Client: What sort of surface does this antibody Fv cover on its target, a DUF4911 domain-containing protein from Eubacteriales?

The target sequence is: METGDKLMNFSEPQGVQLSDLDLIIKARIDRSQIQLLCKLVEGLGHLGVVTTTNKALGEVMIQTTRHCWPELEGVVKEMPLEIEFV

The starting design is: VH: EVQLVESGGGLVQPGGSLRLSCAASGFTSSTYSMHWVRQAPGKGLEWVAATYNIIDLTTYADSVKGRFTISADTSKNTAYLQMNSLRAEDTAVYYCARSDPTKSSGMQYWGQGTLVTVSS VL: DIQMTQSPSSLSASVGDRVTITCRASQSVSDRFAWYQQKPGKAPKLLIYSASNLQSGVPSRFSGSRSGTDFTLTISSLQPEDFATYYCQQGYKTYTFGQGTKVEIK

Computed backbone of the complex, before any changes:
Amino acid sequence: METGDKLMNFSEPQGVQLSDLDLIIKARIDRSQIQLLCKLVEGLGHLGVVTTTNKALGEVMIQTTRHCWPELEGVVKEMPLEIEFV
Amino acid sequence: EVQLVESGGGLVQPGGSLRLSCAASGFTSSTYSMHWVRQAPGKGLEWVAATYNIIDLTTYADSVKGRFTISADTSKNTAYLQMNSLRAEDTAVYYCARSDPTKSSGMQYWGQGTLVTVSS
Amino acid sequence: DIQMTQSPSSLSASVGDRVTITCRASQSVSDRFAWYQQKPGKAPKLLIYSASNLQSGVPSRFSGSRSGTDFTLTISSLQPEDFATYYCQQGYKTYTFGQGTKVEIK
Repeated sequence: METGDKLMNFSEPQGVQLSDLDLIIKARIDRSQIQLLCKLVEGLGHLGVVTTTNKALGEVMIQTTRHCWPELEGVVKEMPLEIEFV
Repeated sequence: EVQLVESGGGLVQPGGSLRLSCAASGFTSSTYSMHWVRQAPGKGLEWVAATYNIIDLTTYADSVKGRFTISADTSKNTAYLQMNSLRAEDTAVYYCARSDPTKSSGMQYWGQGTLVTVSS
Repeated sequence: DIQMTQSPSSLSASVGDRVTITCRASQSVSDRFAWYQQKPGKAPKLLIYSASNLQSGVPSRFSGSRSGTDFTLTISSLQPEDFATYYCQQGYKTYTFGQGTKVEIK
């Protein structure tokens, strides 16, 4: 599982406002649907980034912000995805 | 004011075809899903099909796969249901419904329905 | 292939009664679950989404809860305008509605 140290690595490019903490959402999804989740989040363009943390177990990490997560969560829950947020 | 209006229902013989339309107006969200849900006379609700605009994905109930096609024309704010090889059991009021996921995860908006009758 | 078993199929109650409608999913559906109200001749209306969240504009006498695969819609004090048929719906694998519960006000 990802630790808080990885958040520091992600949040430091070019003086971006660190007071707007990046949010990490951990999820388990049917592994056959990982690519669909990635395509969905990429298609939204600005709401988050998906990283696969364990392909065999269907474990993924969604990097987003507290501002963007409500919209991203709503969209994900409307798709035909067998996904559980941890 | 937001609105969904279905049209295109009517009487058709078994084996025939019909195309339903769902005109949307007043919506501002660019990310949404559109659904068709039907209700046979005196019966409950049955989900039929959905289209998800952001990923260009369509999904269907098993009872209609291969016979029905959902599509959308975003320039006209209209979704469609092409129904082919119609059967008597397809007789129902057909509703279009819309989910705007920034508000909730359910179908928040519904049209008033259009009746399709499949009979000899 | 998720079945939604809704009970009871009908009930009669008086104004002011507490009414409970249940729905059981044949497998876990997480919180991808909604309740709808439908009055005769009208389209369904969303009441509860994500198992327990009250939709905007819906009276606070409506509530939803989840225990595993069992979901409950509660009307805390039944009103005359609550005469309707209620449907549960899962949205985890495609979409499946329950068979409905007709609530009659005596």

Consultant: It spans two helices and a loop leading into a strand. The heavy chain lies over hydrophobic target residues including L40, L44, V75 and M79, and reaches E78. The light chain meets the stretch from K77 to E84. Numbering is sequential along each chain, with no antibody scheme applied. Every structure and binding effect here is computed, not measured.

Client: What happens in the first step, with heavy-chain S105I and light-chain S28E and R32K?

Consultant: The set is predicted to destabilize the complex, leaving no reliable pose. Light-chain R32 normally lies against target K77 and hydrogen-bonds to the backbone of L81 and I83, a double grip lysine may struggle to copy. S28E brings an acid near target E84, and S105I adds bulk beside target E78. Any could contribute.

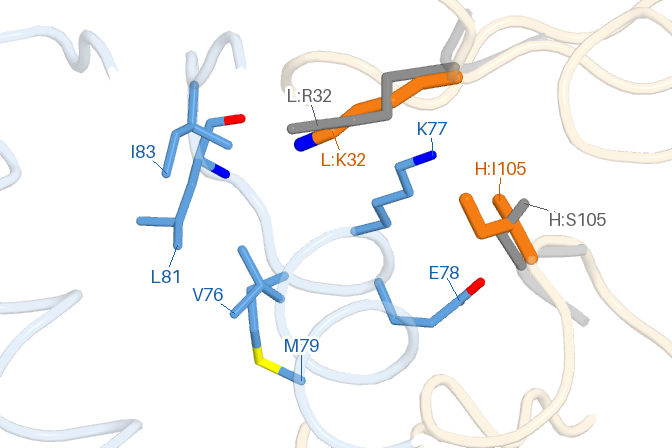
Light-chain R32K and heavy-chain S105I, overlaid on the earlier pose near target K77, E78, L81 and I83, with old side chains gray, new ones orange and target residues blue. Each close-up shows one of several predicted models, with close polar atoms joined by dashes; a bond that most other predictions lack is treated as absent in the text.

Client: How about heavy-chain I54V and P101R with light-chain Y92P?

Consultant: The modelled interface deteriorates sharply, and the antibody's placement becomes uncertain. All three sites touch the target in the working design: heavy-chain I54 at L40, G43 and L44, heavy-chain P101 at V75 and E78, and light-chain Y92 at E82. Moving prolines may also reshape two loops.

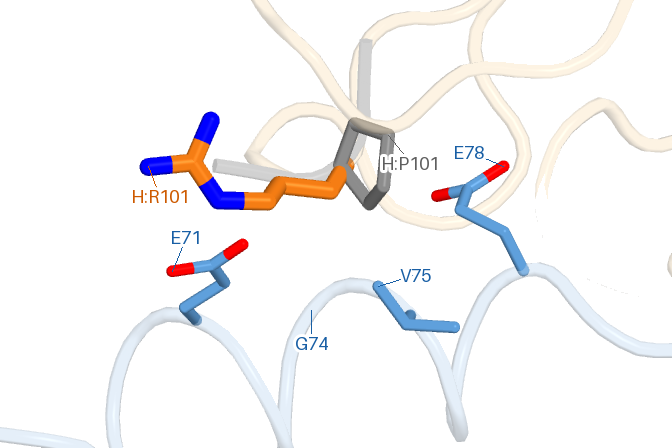
Heavy-chain P101R with target E71, G74, V75 and E78.

Client: And light-chain R32G alone?

Consultant: This replacement is predicted to destabilize the complex severely, with no dependable pose. Glycine has nothing to rest against target K77 or to reach the backbone of L81 and I83. I infer that this CDR-L1 arginine is an anchor.

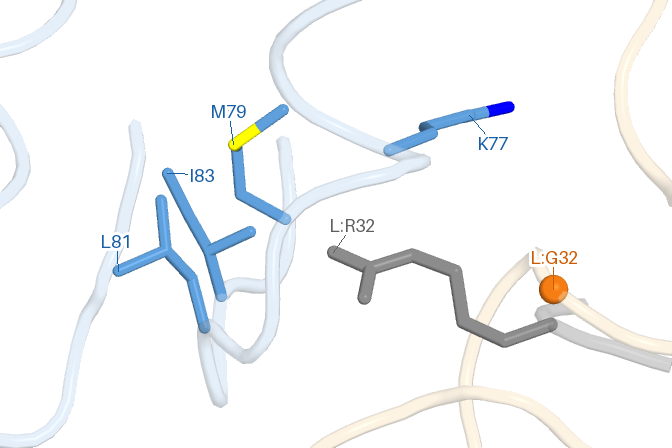
Light-chain R32G, overlaid on the earlier pose, with target K77, M79, L81 and I83.

Client: What does light-chain Y92E do?

Consultant: The modelled interface deteriorates, and the docking is unresolved. The CDR-L3 tyrosine rests on target E82, with E84 nearby. Glutamate removes the ring and probably meets repulsion from those acids.

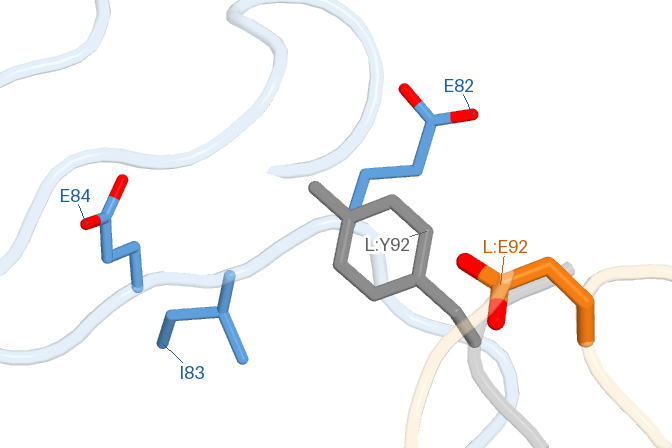
Light-chain Y92E with target E82, I83 and E84.

Client: Suppose light-chain Y92W comes with heavy-chain T102Y and G106S?

Consultant: Predicted stability is about unchanged. Tryptophan extends the contact from target E82 to I83 and E84. Heavy-chain Y102 adds target P70 and a hydrogen bond to E71, and heavy-chain S105 bonds to the target's K77 backbone. However, position 106 loses its backbone bond to target E78. Gains and losses may cancel, and nothing is kept.

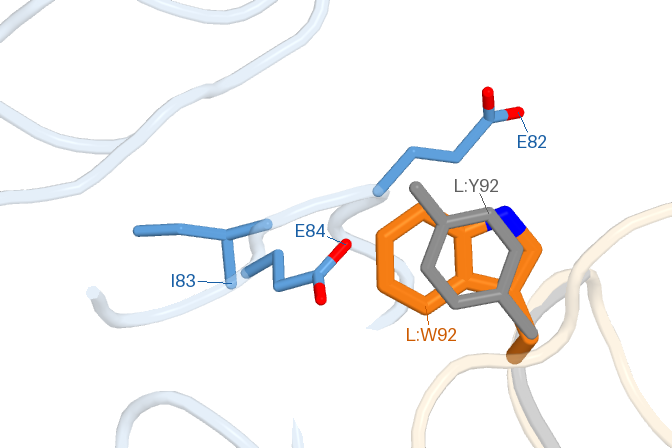
Light-chain Y92W with target E82, I83 and E84, the old binder overlaid on the new pose.

Client: What about light-chain S30H, Y92M and Y95E?

Consultant: The modelled interface holds level, so the starting sequence remains the working design. Histidine contacts target E84 more fully than serine, and methionine still covers E82. Glutamate at 95 gives up tyrosine's hydrogen bond to the target's E78 backbone, a loss that seems tolerable in this company.

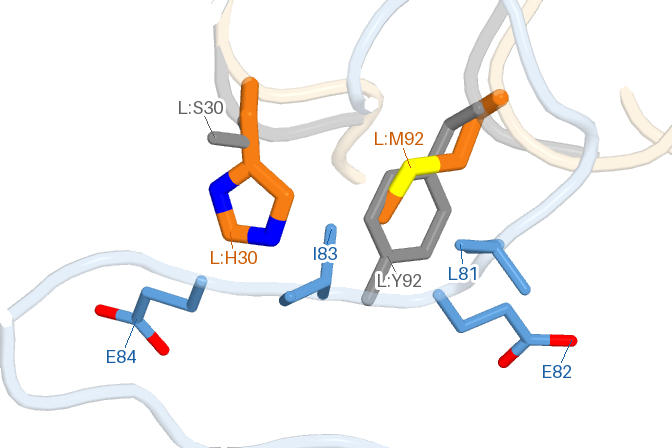
Light-chain Y92M and S30H with target L81, E82, I83 and E84.

Client: Where do heavy-chain Y52A and S99G with light-chain S28T lead?

Consultant: To a large predicted destabilization, without a credible pose. Alanine removes the CDR-H2 ring lying on target M79 and P80, and glycine removes a hydrogen bond to target E78. Light-chain S28 only grazes target E84. This step cannot separate their effects.

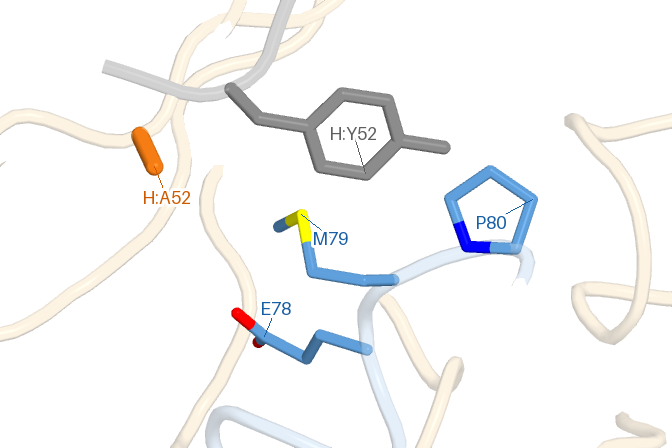
Heavy-chain Y52A with target E78, M79 and P80.

Client: And heavy-chain I55T, S105P and G106K?

Consultant: The modelled interface deteriorates badly, and no clear placement emerges. Threonine is smaller and more polar than the isoleucine covering target K39, L40 and M79. The other replacements alter CDR-H3 where S105 touches target E78 and the G106 backbone bonds to it. Either region could be responsible.

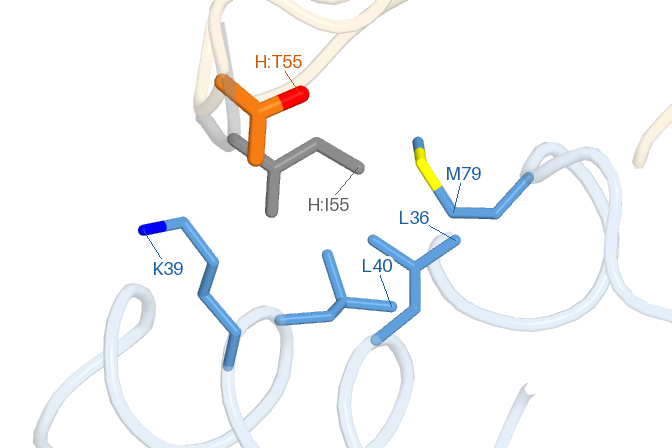
Heavy-chain I55T, overlaid on the earlier pose, with target L36, K39, L40 and M79.

Client: What does heavy-chain S99G do by itself?

Consultant: It is predicted to stabilize the complex greatly, and it joins the working design. The hydrogen bonds from heavy-chain S99 and G106 to target E78 disappear, but the pose shifts. The heavy-chain S33 backbone now bonds to E78, and heavy-chain Y32 settles on target L44 and V75. Removing the side chain may allow a better seating. The earlier loss alongside Y52A and S28T therefore probably involves those partners.

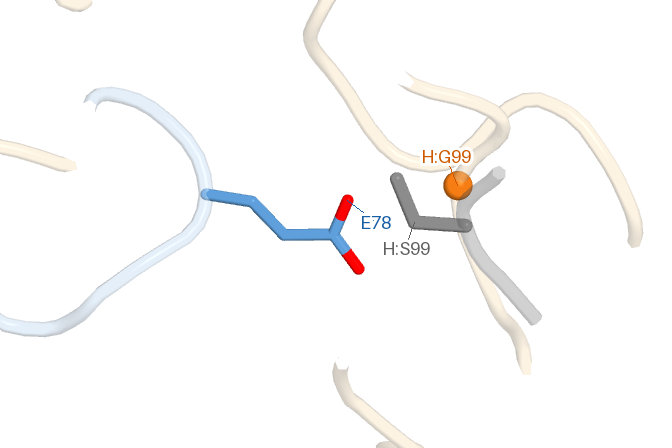
Heavy-chain S99G with target E78.

Client: From there, what about heavy-chain S33A and T102P with light-chain K93N?

Consultant: Together they are predicted to destabilize the complex heavily, leaving its geometry in doubt. Alanine lacks the hydroxyl that heavy-chain S33 offers target E78. Proline constrains the loop touching target E71, and asparagine removes a positive charge beside target E82. Each is a plausible cost.

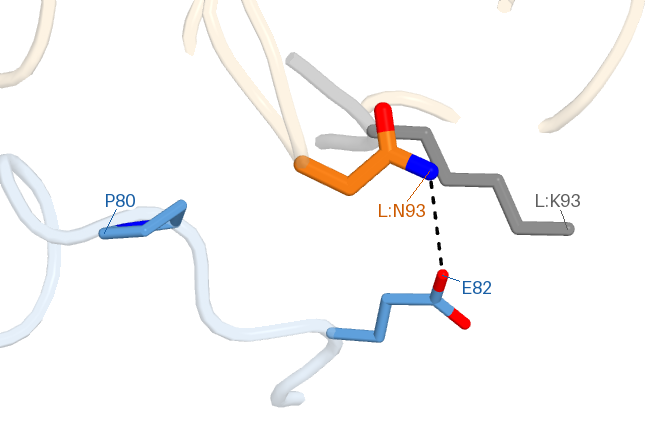
Light-chain K93N with target P80 and E82.

Client: How does heavy-chain I54T fare?

Consultant: The modelled interface deteriorates steeply. Isoleucine touches target L40, G43, L44 and M79, whereas threonine keeps only the leucines. The pose shifts and heavy-chain Y32 leaves target L44 and V75, though new contacts form at L36 and E78. A small polar side chain seems poorly suited to this hydrophobic patch.

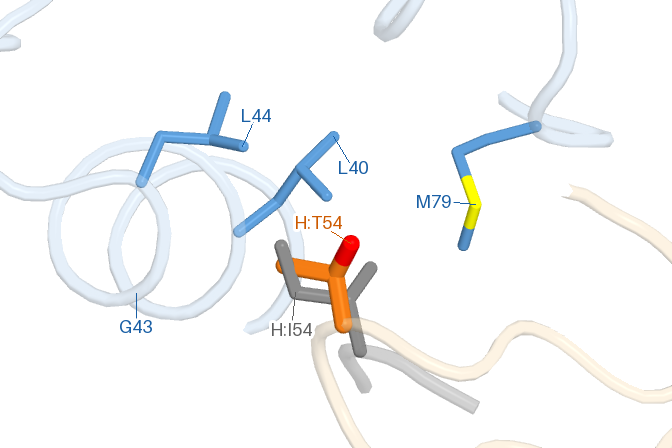
Heavy-chain I54T with target L40, G43, L44 and M79.

Client: And heavy-chain S104P?

Consultant: Predicted stability hardly moves, and the replacement is not kept. Proline rests on target G74 and K77, where serine has no lasting contact. But as the pose shifts, heavy-chain S33 loses its packing and backbone bond with target E78, and heavy-chain T102 leaves target E71. It looks like an even trade.

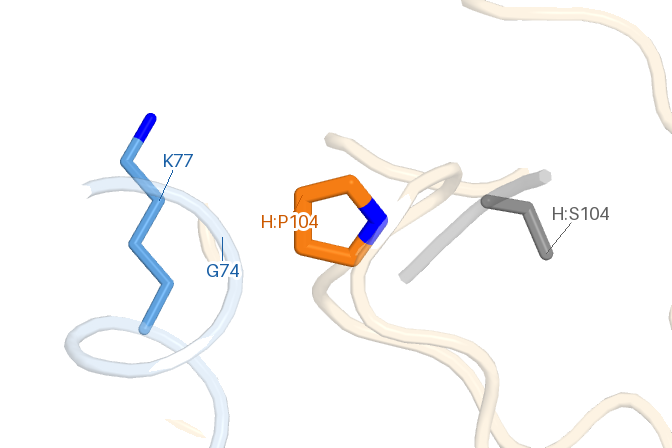
Heavy-chain S104P with target G74 and K77, the old binder overlaid on the new pose.

Client: What if heavy-chain S104P comes with heavy-chain I54F and light-chain Y92F?

Consultant: The modelled interface improves, and all three enter the working design. Heavy-chain F54 keeps target L40 and M79, trading G43 and L44 for V75 and E78. Light-chain F92 adds target E84 to E82 and I83, and the proline again meets G74 and K77.

In the shifted pose, heavy-chain S105 bonds to the target's K77 backbone and light-chain S28 to E84, while heavy-chain Y32 loses its packing and S33 its backbone bond. Since proline alone is neutral, the gain probably needs one or both phenylalanines.

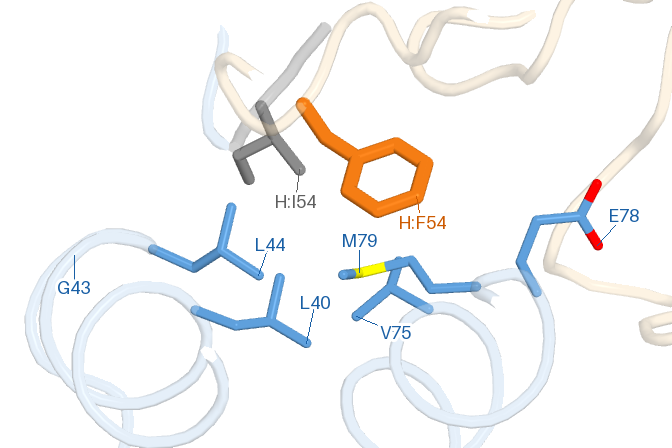
Heavy-chain I54F with target L40, G43, L44, V75, E78 and M79.

Client: What follows from heavy-chain F54L, T102A and P104L?

Consultant: A strong predicted destabilization. Leucine at 54 touches only target L40 and L44, giving up V75, E78 and M79. Leucine at 104 keeps target K77 but loses G74, and position 102 has little contact to lose. Light-chain S28 also releases target E84, although some heavy-chain contacts return. Reduced reach at 54 is a plausible cause, but is not isolated.

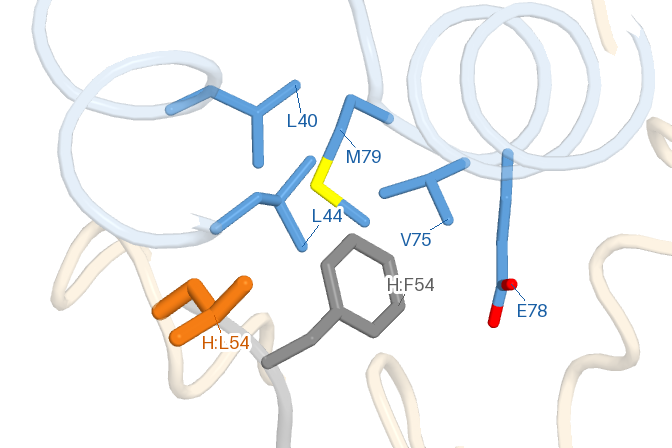
Heavy-chain F54L with target L40, L44, V75, E78 and M79.

Client: How about heavy-chain S33N with light-chain F92V and Y95I?

Consultant: The modelled interface deteriorates. Asparagine bonds to the backbone of target E78 instead of its side chain. Valine gains a backbone bond with target L81 but loses I83 and E84, and isoleucine abandons tyrosine's contacts with target E78 and P80. Heavy-chain F54 also slips off target V75, E78 and M79. The new bonds apparently cannot repay the lost packing.

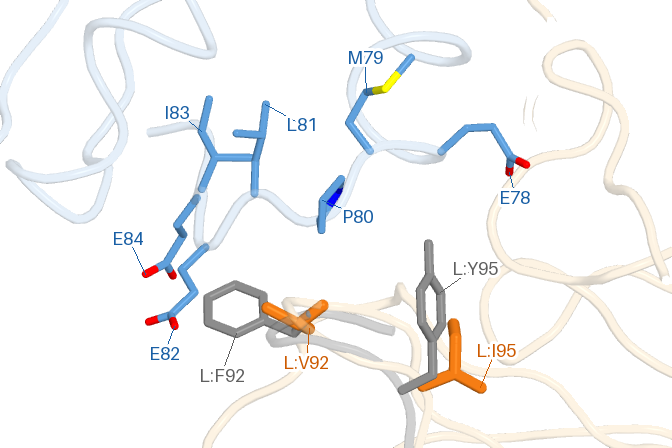
Light-chain F92V and Y95I with the target stretch from E78 to E84.

Client: What about heavy-chain G106K alone?

Consultant: It is predicted to destabilize the complex drastically, with no trustworthy pose. The glycine only brushes target E78, so contacts don't explain this. As serine is tolerated in an earlier combination, lysine's length or charge may disturb CDR-H3.

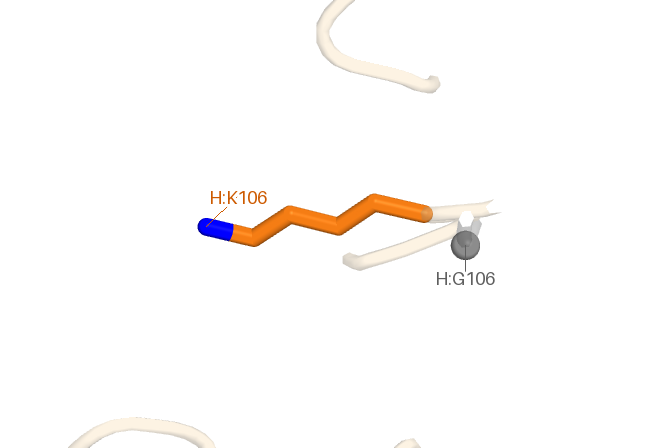
Heavy-chain G106K, overlaid on the earlier pose, with no target residue close enough to draw.

Client: And heavy-chain L57Y and M107L with light-chain G91N?

Consultant: These are predicted to stabilize the complex, and all are carried forward. Tyrosine lies against target L36 and M79, which leucine only skims. Asparagine hydrogen-bonds to the backbone of target K77 and E78, where glycine offers no side chain. Heavy-chain D56 gains a backbone bond to target K39. Position 107 has no stable target contact either way, and individual credit is unknown.

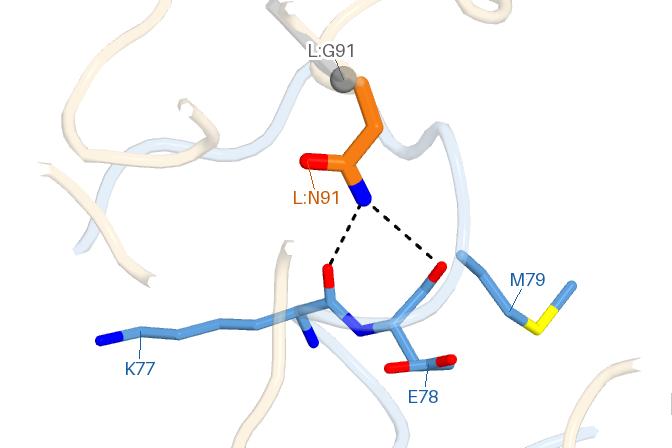
Light-chain G91N with target K77, E78 and M79.

Client: What happens with heavy-chain P104N and light-chain R32F and K93R?

Consultant: The modelled interface deteriorates markedly, and the antibody finds no convincing position. Phenylalanine cannot make arginine's hydrogen bonds to the backbone of target L81 and I83, which fits the other losses at light-chain 32. The replacements of proline on target G74 and K77, and of lysine on E82, may contribute too.

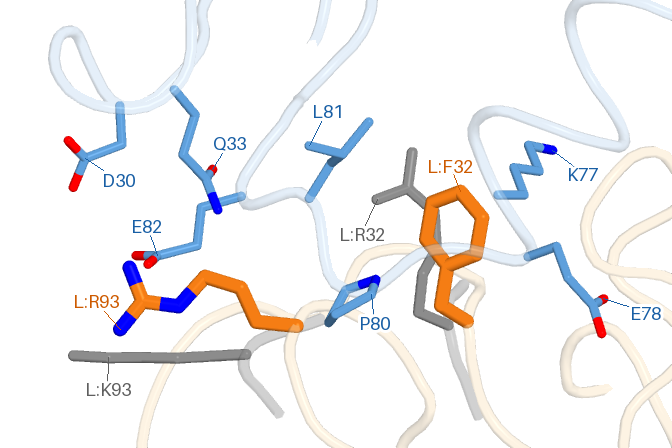
Light-chain R32F and K93R, overlaid on the earlier pose, with target residues including K77, L81 and E82.

Client: Which design comes out best overall?

Consultant: The one with heavy-chain I54F, L57Y, S99G, S104P and M107L, plus light-chain G91N and Y92F. Its modelled interface is confident and greatly improved over the start.

Its sequence is: VH: EVQLVESGGGLVQPGGSLRLSCAASGFTSSTYSMHWVRQAPGKGLEWVAATYNFIDYTTYADSVKGRFTISADTSKNTAYLQMNSLRAEDTAVYYCARGDPTKPSGLQYWGQGTLVTVSS VL: DIQMTQSPSSLSASVGDRVTITCRASQSVSDRFAWYQQKPGKAPKLLIYSASNLQSGVPSRFSGSRSGTDFTLTISSLQPEDFATYYCQQNFKTYTFGQGTKVEIK

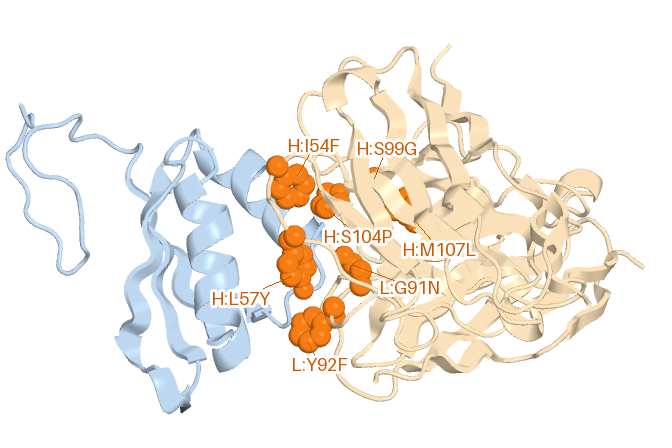
The whole final complex, with the target pale blue, the binder pale orange and side chains differing from the start as orange spheres.

Client: So what does this target want from a binder?

Consultant: The predictions favor broad hydrophobic cover of target L36, L40, L44, V75 and M79, supplied by heavy-chain Y52, F54, I55 and Y57. Around target E78, they favor glycine at heavy-chain 99, with the hydroxyl of heavy-chain S33 as a hydrogen-bond partner. Heavy-chain prolines 101 and 104 lie along that helix, though the latter brings no gain alone.

The target's exposed backbone from K77 to I83 suits hydrogen-bond donors: above all light-chain R32, accompanied by N91 and Y95. Target K77 pairs with light-chain D31, and target E82 to E84 accepts a large uncharged side chain at light-chain 92, here phenylalanine.

The predictions argue against removing light-chain R32, or placing an acid at light-chain 92, a small polar residue at heavy-chain 54 or lysine at heavy-chain 106. Preferences drawn only from combined replacements are less certain.